Mutating a nanobody against a bacterial PIN domain nuclease

The starting design is a 126-residue nanobody that sits against a mostly helical surface of its target, a bacterial PIN domain nuclease.

Target sequence: MKDKVFIDTNIFVYAFLKNKSNRIEFQKNKCARELLKNLSNNNINTISTQVCGEYYSALSKYKIPDKTIQQSLDSILEATKVQAITKNSIIKCLSLKNKYNYSYWDSLILSSALESGSSILYSEDMQNNQIINGHLTIKNPFYEILL

Starting nanobody sequence: QVQLVESGGGPVEAGGSLRLSCAASGRTEGRWNMAWFRQAPGKEREFLSVLDLLLIETSIADSVKGRFTMSRDPAKITVYLQMNGLKPEDTAVYYCAAAGLLSDSEISLREKYDDWGQGTQVTVSS

Residues are numbered sequentially along each chain, without an antibody numbering scheme. In the binder's CDR1 loop, Trp32 lies against a largely nonpolar patch. In CDR2, Asp52 pairs with target Arg33, while Leu53 and Leu54 make backbone hydrogen bonds to target Ser75 and Ser72, respectively. In CDR3, Leu101 rests on the helix carrying target Arg33, and the binder's framework adds contacts through Arg72 and Ile77.

All structures and binding changes here are computed, not measured. Each round mutates the baseline, meaning the best binder so far.

Round 1. Problem: The binder gets leucine in place of Arg31, which only grazes target Asn41, and threonine in place of Asp52, which forms a salt bridge with target Arg33. Is this predicted to strengthen or weaken binding? Solution: It is predicted to weaken it, so the baseline stays. No reliable pose emerges. Threonine cannot keep the salt bridge, a plausible cost, though either mutation could be responsible.

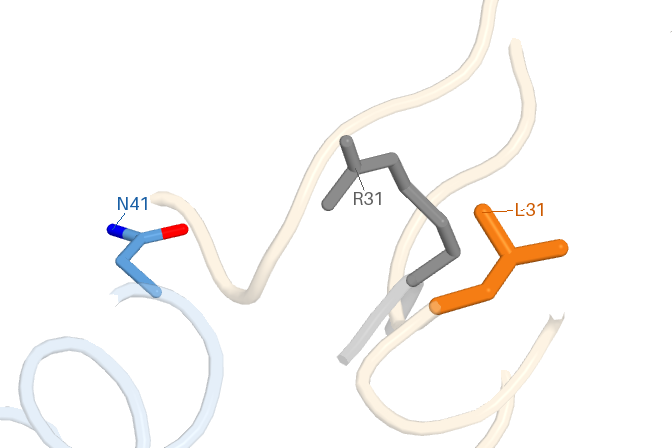
Leucine in place of Arg31 is shown near target Asn41, with the old side chain gray, the new one orange and the target blue. Only one of the repeated predictions is pictured each time, with dashes for its possible hydrogen bonds; the text follows the consensus of the predictions, so the two can differ.

Round 2. Problem: Tyrosine goes in place of Asp52, the partner of target Arg33, and asparagine in place of Leu101, which touches target Arg33, Leu36 and Lys37. Does this bring about stronger predicted binding? Solution: No, predicted binding weakens, and both mutations are dropped. The new contacts are uncertain, but giving up a charge pair and a nonpolar contact together may explain the loss.

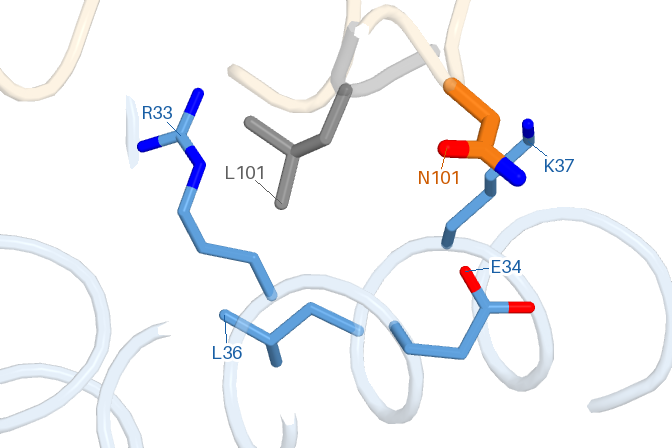
Asparagine in place of Leu101 is laid onto the earlier pose beside target Arg33, Glu34, Leu36 and Lys37.

Round 3. Problem: Methionine goes in place of Asp52, which pairs with target Arg33, and aspartate in place of Glu57, which brushes target Lys18. Is this expected to be a worse binder than the baseline? Solution: Yes, it is predicted to bind worse and is set aside. Its placement is unresolved. Position 57 stays acidic, making the lost charge at 52 the likelier cause, though this is not isolated.

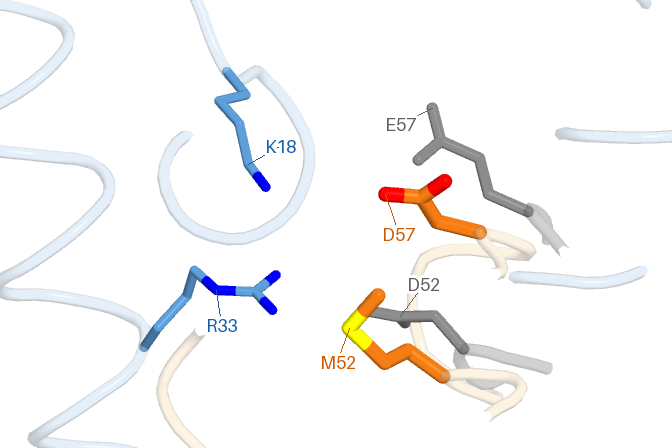
Aspartate in place of Glu57 and methionine in place of Asp52 appear with target Lys18 and Arg33.

Round 4. Problem: Phenylalanine goes in place of Leu54, whose side chain meets target Ala15 and Ile76, and proline in place of Asp104, a CDR3 residue without a steady target contact. Does this cost any predicted binding? Solution: Yes, binding is lost in the model, and neither mutation stays. There is no dependable pose to inspect. The ring may crowd the space leucine fills, or proline may distort CDR3.

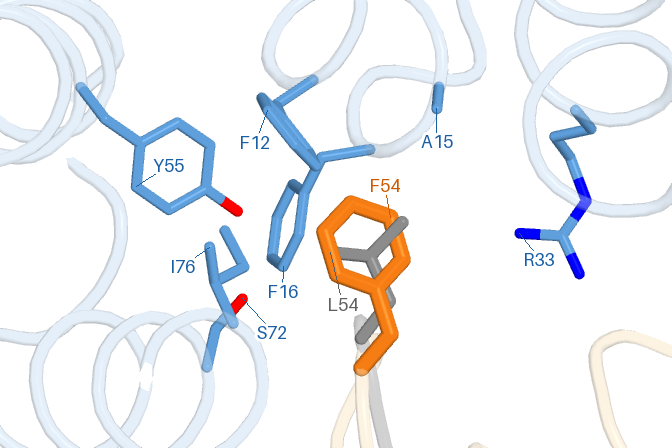
Phenylalanine in place of Leu54 is shown among target residues including Ala15, Phe16, Ser72 and Ile76.

Round 5. Problem: Valine goes in place of Trp32, which contacts target Phe12, Ser75, Ile76 and Ala79 and hydrogen-bonds to Ser40. Isoleucine goes in place of Leu101, which rests on target Arg33, Leu36 and Lys37. Does this disrupt the modelled association? Solution: Yes, association is predicted to weaken, so the baseline stands. The binder cannot be placed with confidence. Both new side chains branch close to the backbone and may fit these helices less well.

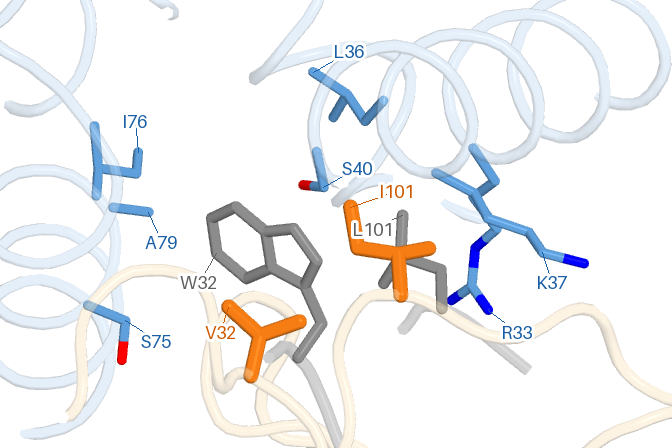
Isoleucine in place of Leu101 and valine in place of Trp32 appear with target residues including Leu36, Lys37, Ser75 and Ala79.

Round 6. Problem: Tyrosine goes in place of Trp32, which spans the patch from target Ser40 to Ala79, and isoleucine in place of Leu54, which touches target Ala15 and Ile76. Is this predicted to strengthen or weaken binding? Solution: It is predicted to weaken it, and both are discarded. No clear pose is available. Each mutation keeps its broad chemical class, hinting that shape matters at one or both sites.

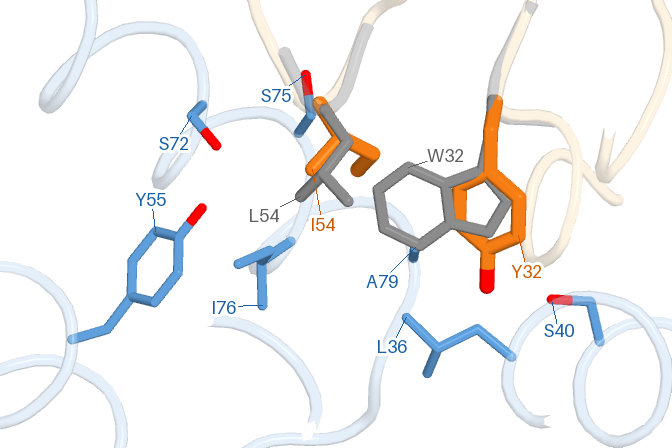
Isoleucine in place of Leu54 and tyrosine in place of Trp32 are laid onto the earlier pose near target Ser40, Ser72, Ile76 and Ala79.

Round 7. Problem: Binder Ile56 lies along target Thr68, Gln71 and Ser72. Does leucine in place of Ile56 bring about stronger predicted binding? Solution: No, predicted binding weakens, and isoleucine stays. Only the branching differs, and with the pose uncertain, the contacts offer no explanation.

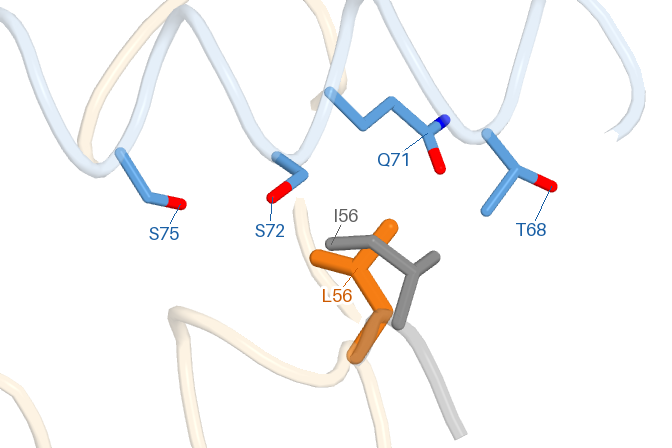
Leucine in place of Ile56 is shown with target Thr68, Gln71, Ser72 and Ser75.

Round 8. Problem: Binder Leu55, in CDR2, touches target Phe16, Lys18 and Arg33. Is the binder predicted to be worse with threonine in place of Leu55? Solution: No, it is predicted to bind better and becomes the baseline. Thr55 keeps only the Phe16 contact, while binder Leu102 gains a backbone hydrogen bond to target Arg33. A smaller, more polar side chain may suit these charged neighbours and leave Arg33 room to engage CDR3.

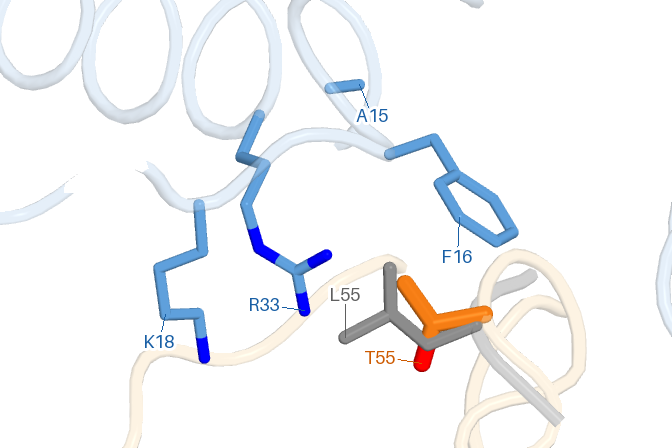
Threonine in place of Leu55 is shown with target Ala15, Phe16, Lys18 and Arg33.

Round 9. Problem: Arginine goes in place of Asp52, still paired with target Arg33, and methionine in place of Thr55, which touches target Phe16. Does this cost any predicted binding? Solution: Yes, the predicted loss is large, and neither is kept. No trustworthy pose results. Arginine likely turns attraction to target Arg33 into repulsion, while methionine may restore unwelcome bulk at 55.

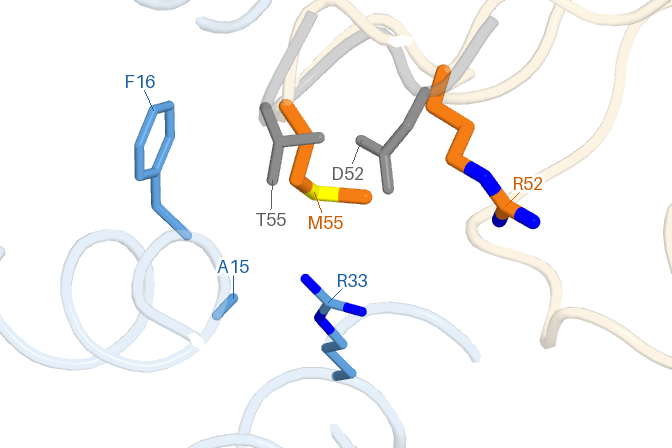
Methionine in place of Thr55 and arginine in place of Asp52 appear with target Ala15, Phe16 and Arg33.

Round 10. Problem: Asparagine goes in place of Ile56, which contacts target Thr68, Gln71 and Ser72, and tyrosine in place of Glu57, which now has no steady partner. Does this disrupt the modelled association? Solution: Yes, association is predicted to weaken, leaving the baseline unchanged. Asn56 touches and hydrogen-bonds to target Gln71 but loses the other contacts, and Tyr57 finds no lasting partner. The new bond may not repay the lost packing, though tyrosine could also contribute.

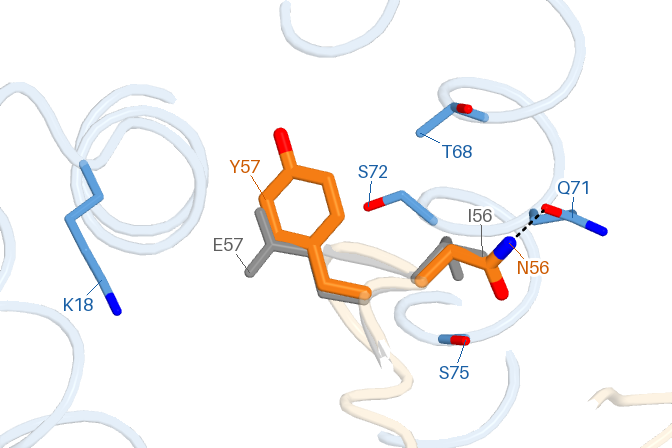
Asparagine in place of Ile56 and tyrosine in place of Glu57 appear with target Lys18, Thr68, Gln71 and Ser72.

Round 11. Problem: Leucine goes in place of Asp52, the partner of target Arg33, and arginine in place of Ile56, which lies on target Thr68, Gln71 and Ser72. Is this predicted to strengthen or weaken binding? Solution: It is predicted to weaken it greatly, and both are dropped. The pose is unresolved. Leucine cannot form the salt bridge, and a long, charged side chain at 56 may compound the loss.

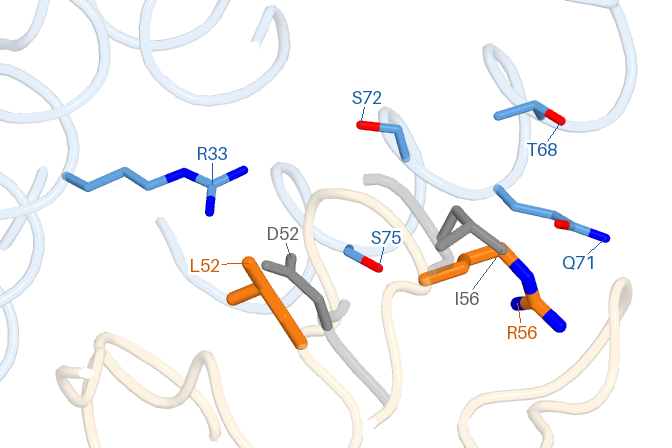
Arginine in place of Ile56 and leucine in place of Asp52 appear with target Arg33, Thr68, Gln71 and Ser72.

Round 12. Problem: Glutamine goes in place of Ile56, which meets target Thr68, Gln71 and Ser72, and threonine in place of Asp114, a CDR3 residue that skims target Asn41. Does this bring about stronger predicted binding? Solution: No; predicted binding roughly matches the baseline, which stays. Gln56 touches target Thr68 and Gln71 and hydrogen-bonds to Ser75, while Thr114 makes no steady contact. Binder Thr28 gains hydrogen bonds to target Glu78, and binder Lys112 no longer sits close to the like charge of target Lys37, but binder Leu102 loses its bond to target Arg33. Gains and losses may cancel.

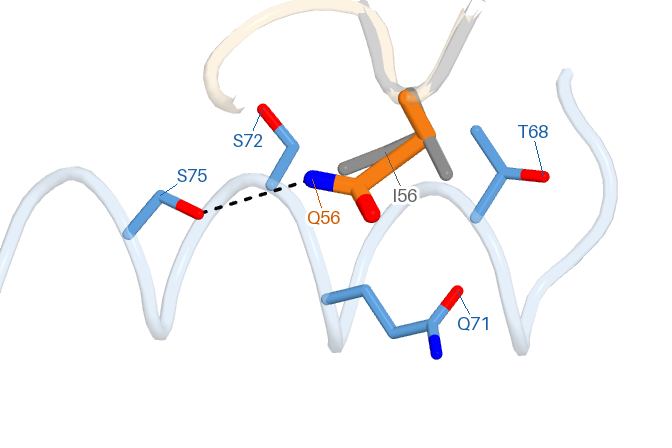
Glutamine in place of Ile56 is shown with target Thr68, Gln71, Ser72 and Ser75.

Round 13. Problem: Leucine again goes in place of Ile56, against target Thr68, Gln71 and Ser72, now with binder Thr55 next door. Is this expected to be a worse binder than the baseline? Solution: No, it is predicted to bind about the same, and the baseline stays. Leucine keeps those contacts, and binder Thr28 gains a hydrogen bond to the backbone of target Glu78. The contrast with round 7 suggests that this mutation's effect depends on its neighbour.

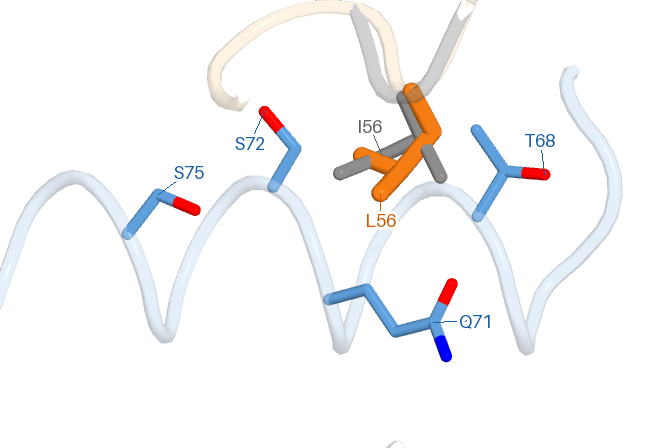
Leucine in place of Ile56 appears beside target Thr68, Gln71, Ser72 and Ser75.

Round 14. Problem: Leucine goes in place of Trp32, which contacts target Phe12, Ser40, Ser75, Ile76 and Ala79, and glutamate in place of Lys112, a CDR3 residue close to target Lys37. Does this cost any predicted binding? Solution: No, it gains predicted binding, and both mutations enter the baseline. Leu32 touches only target Ser75 and Ala79, while Glu112 forms a salt bridge with target Lys37. Binder Leu102 takes over from Leu101 in packing against that lysine, binder Leu54 reaches target Phe16, and binder Thr28 hydrogen-bonds to the backbone of target Glu78. Turning repulsion into attraction is a plausible reason, but neither mutation is tested alone.

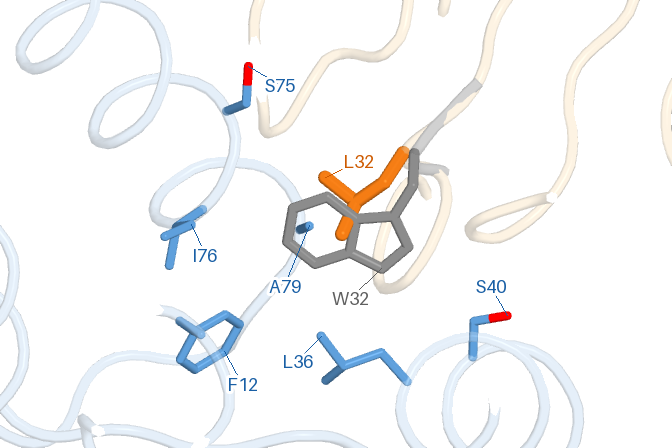
Leucine in place of Trp32 is shown with target Phe12, Leu36, Ser40, Ser75, Ile76 and Ala79.

Round 15. Problem: Binder Leu53 hydrogen-bonds through its backbone to target Ser75. Does threonine in place of Leu53 disrupt the modelled association? Solution: Yes, association is predicted to weaken, so leucine stays. The bond survives, but binder Arg72 loses its hydrogen bond to the backbone of target Gln71. Leucine may help position that framework arginine.

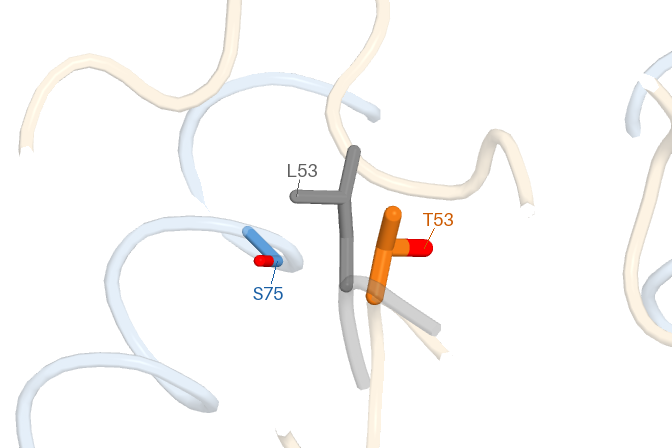
Threonine in place of Leu53 is shown with target Ser75.

Round 16. Problem: Lysine goes in place of Arg31, which now hydrogen-bonds to target Ser40 and Asn41, and leucine in place of Ile56, which touches target Thr68, Gln71 and Ser72. Is this predicted to strengthen or weaken binding? Solution: It is predicted to strengthen it, and both are kept. Lys31 bonds only to target Asn41, and Leu56 touches target Gln71 and Ser72. Binder Thr28 gains a backbone-to-backbone hydrogen bond with target Glu78, and binder Arg72 a salt bridge with target Asp74. Salt bridges from binder Glu29 to target Lys81 and binder Asp104 to target Lys18 disappear. The binder may settle better along the helix, though neither mutation can take sole credit.

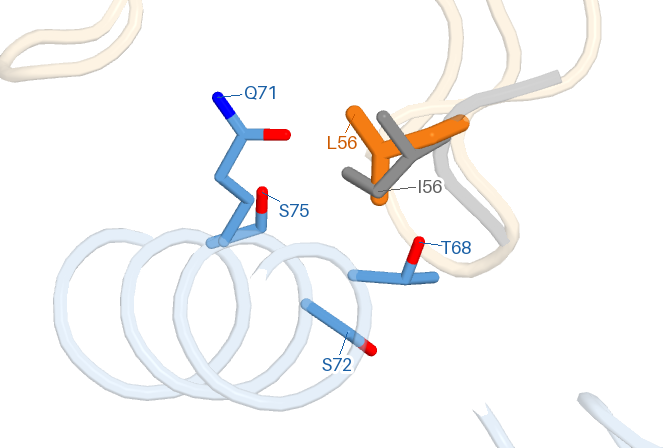
Leucine in place of Ile56 is drawn with target Thr68, Gln71, Ser72 and Ser75.

The best design overall comes from round 16 and carries the new residues Lys31, Leu32, Thr55, Leu56 and Glu112. It is predicted to bind far better than the start, with a confidently modelled interface.

Final nanobody sequence: QVQLVESGGGPVEAGGSLRLSCAASGRTEGKLNMAWFRQAPGKEREFLSVLDLLTLETSIADSVKGRFTMSRDPAKITVYLQMNGLKPEDTAVYYCAAAGLLSDSEISLREEYDDWGQGTQVTVSS

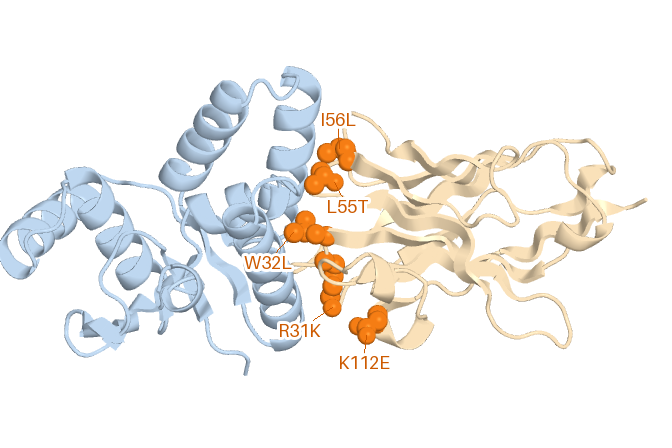
The whole final complex shows the target in pale blue and the binder in pale orange, with side chains that differ from the start as orange spheres.

Against this target, the predictions favor acidic binder residues facing the basic side of one helix: Asp52 for target Arg33 and Glu112 for target Lys37, which binder Glu106 also engages. They favor binder leucines for packing, with Leu54 on target Ala15, Phe16 and Ile76, Leu32 on target Ser75 and Ala79, and Leu101 and Leu102 along target Arg33, Leu36 and Lys37. Binder position 55 does best with small, polar threonine, and beside it position 56 accommodates isoleucine, leucine or apparently glutamine. Backbone hydrogen bonds from binder positions 28, 30, 53 and 54, together with Arg72, hold the target stretch from Gln71 to Ala79.

The predictions argue against replacing binder Asp52, since every such variant fares worse, although each also carries a second mutation. They disfavor threonine at 53 and, less certainly, bulk at 55, phenylalanine or isoleucine at 54, asparagine or arginine at 56, replacements for Leu101, and positive charge facing target Arg33 or Lys37.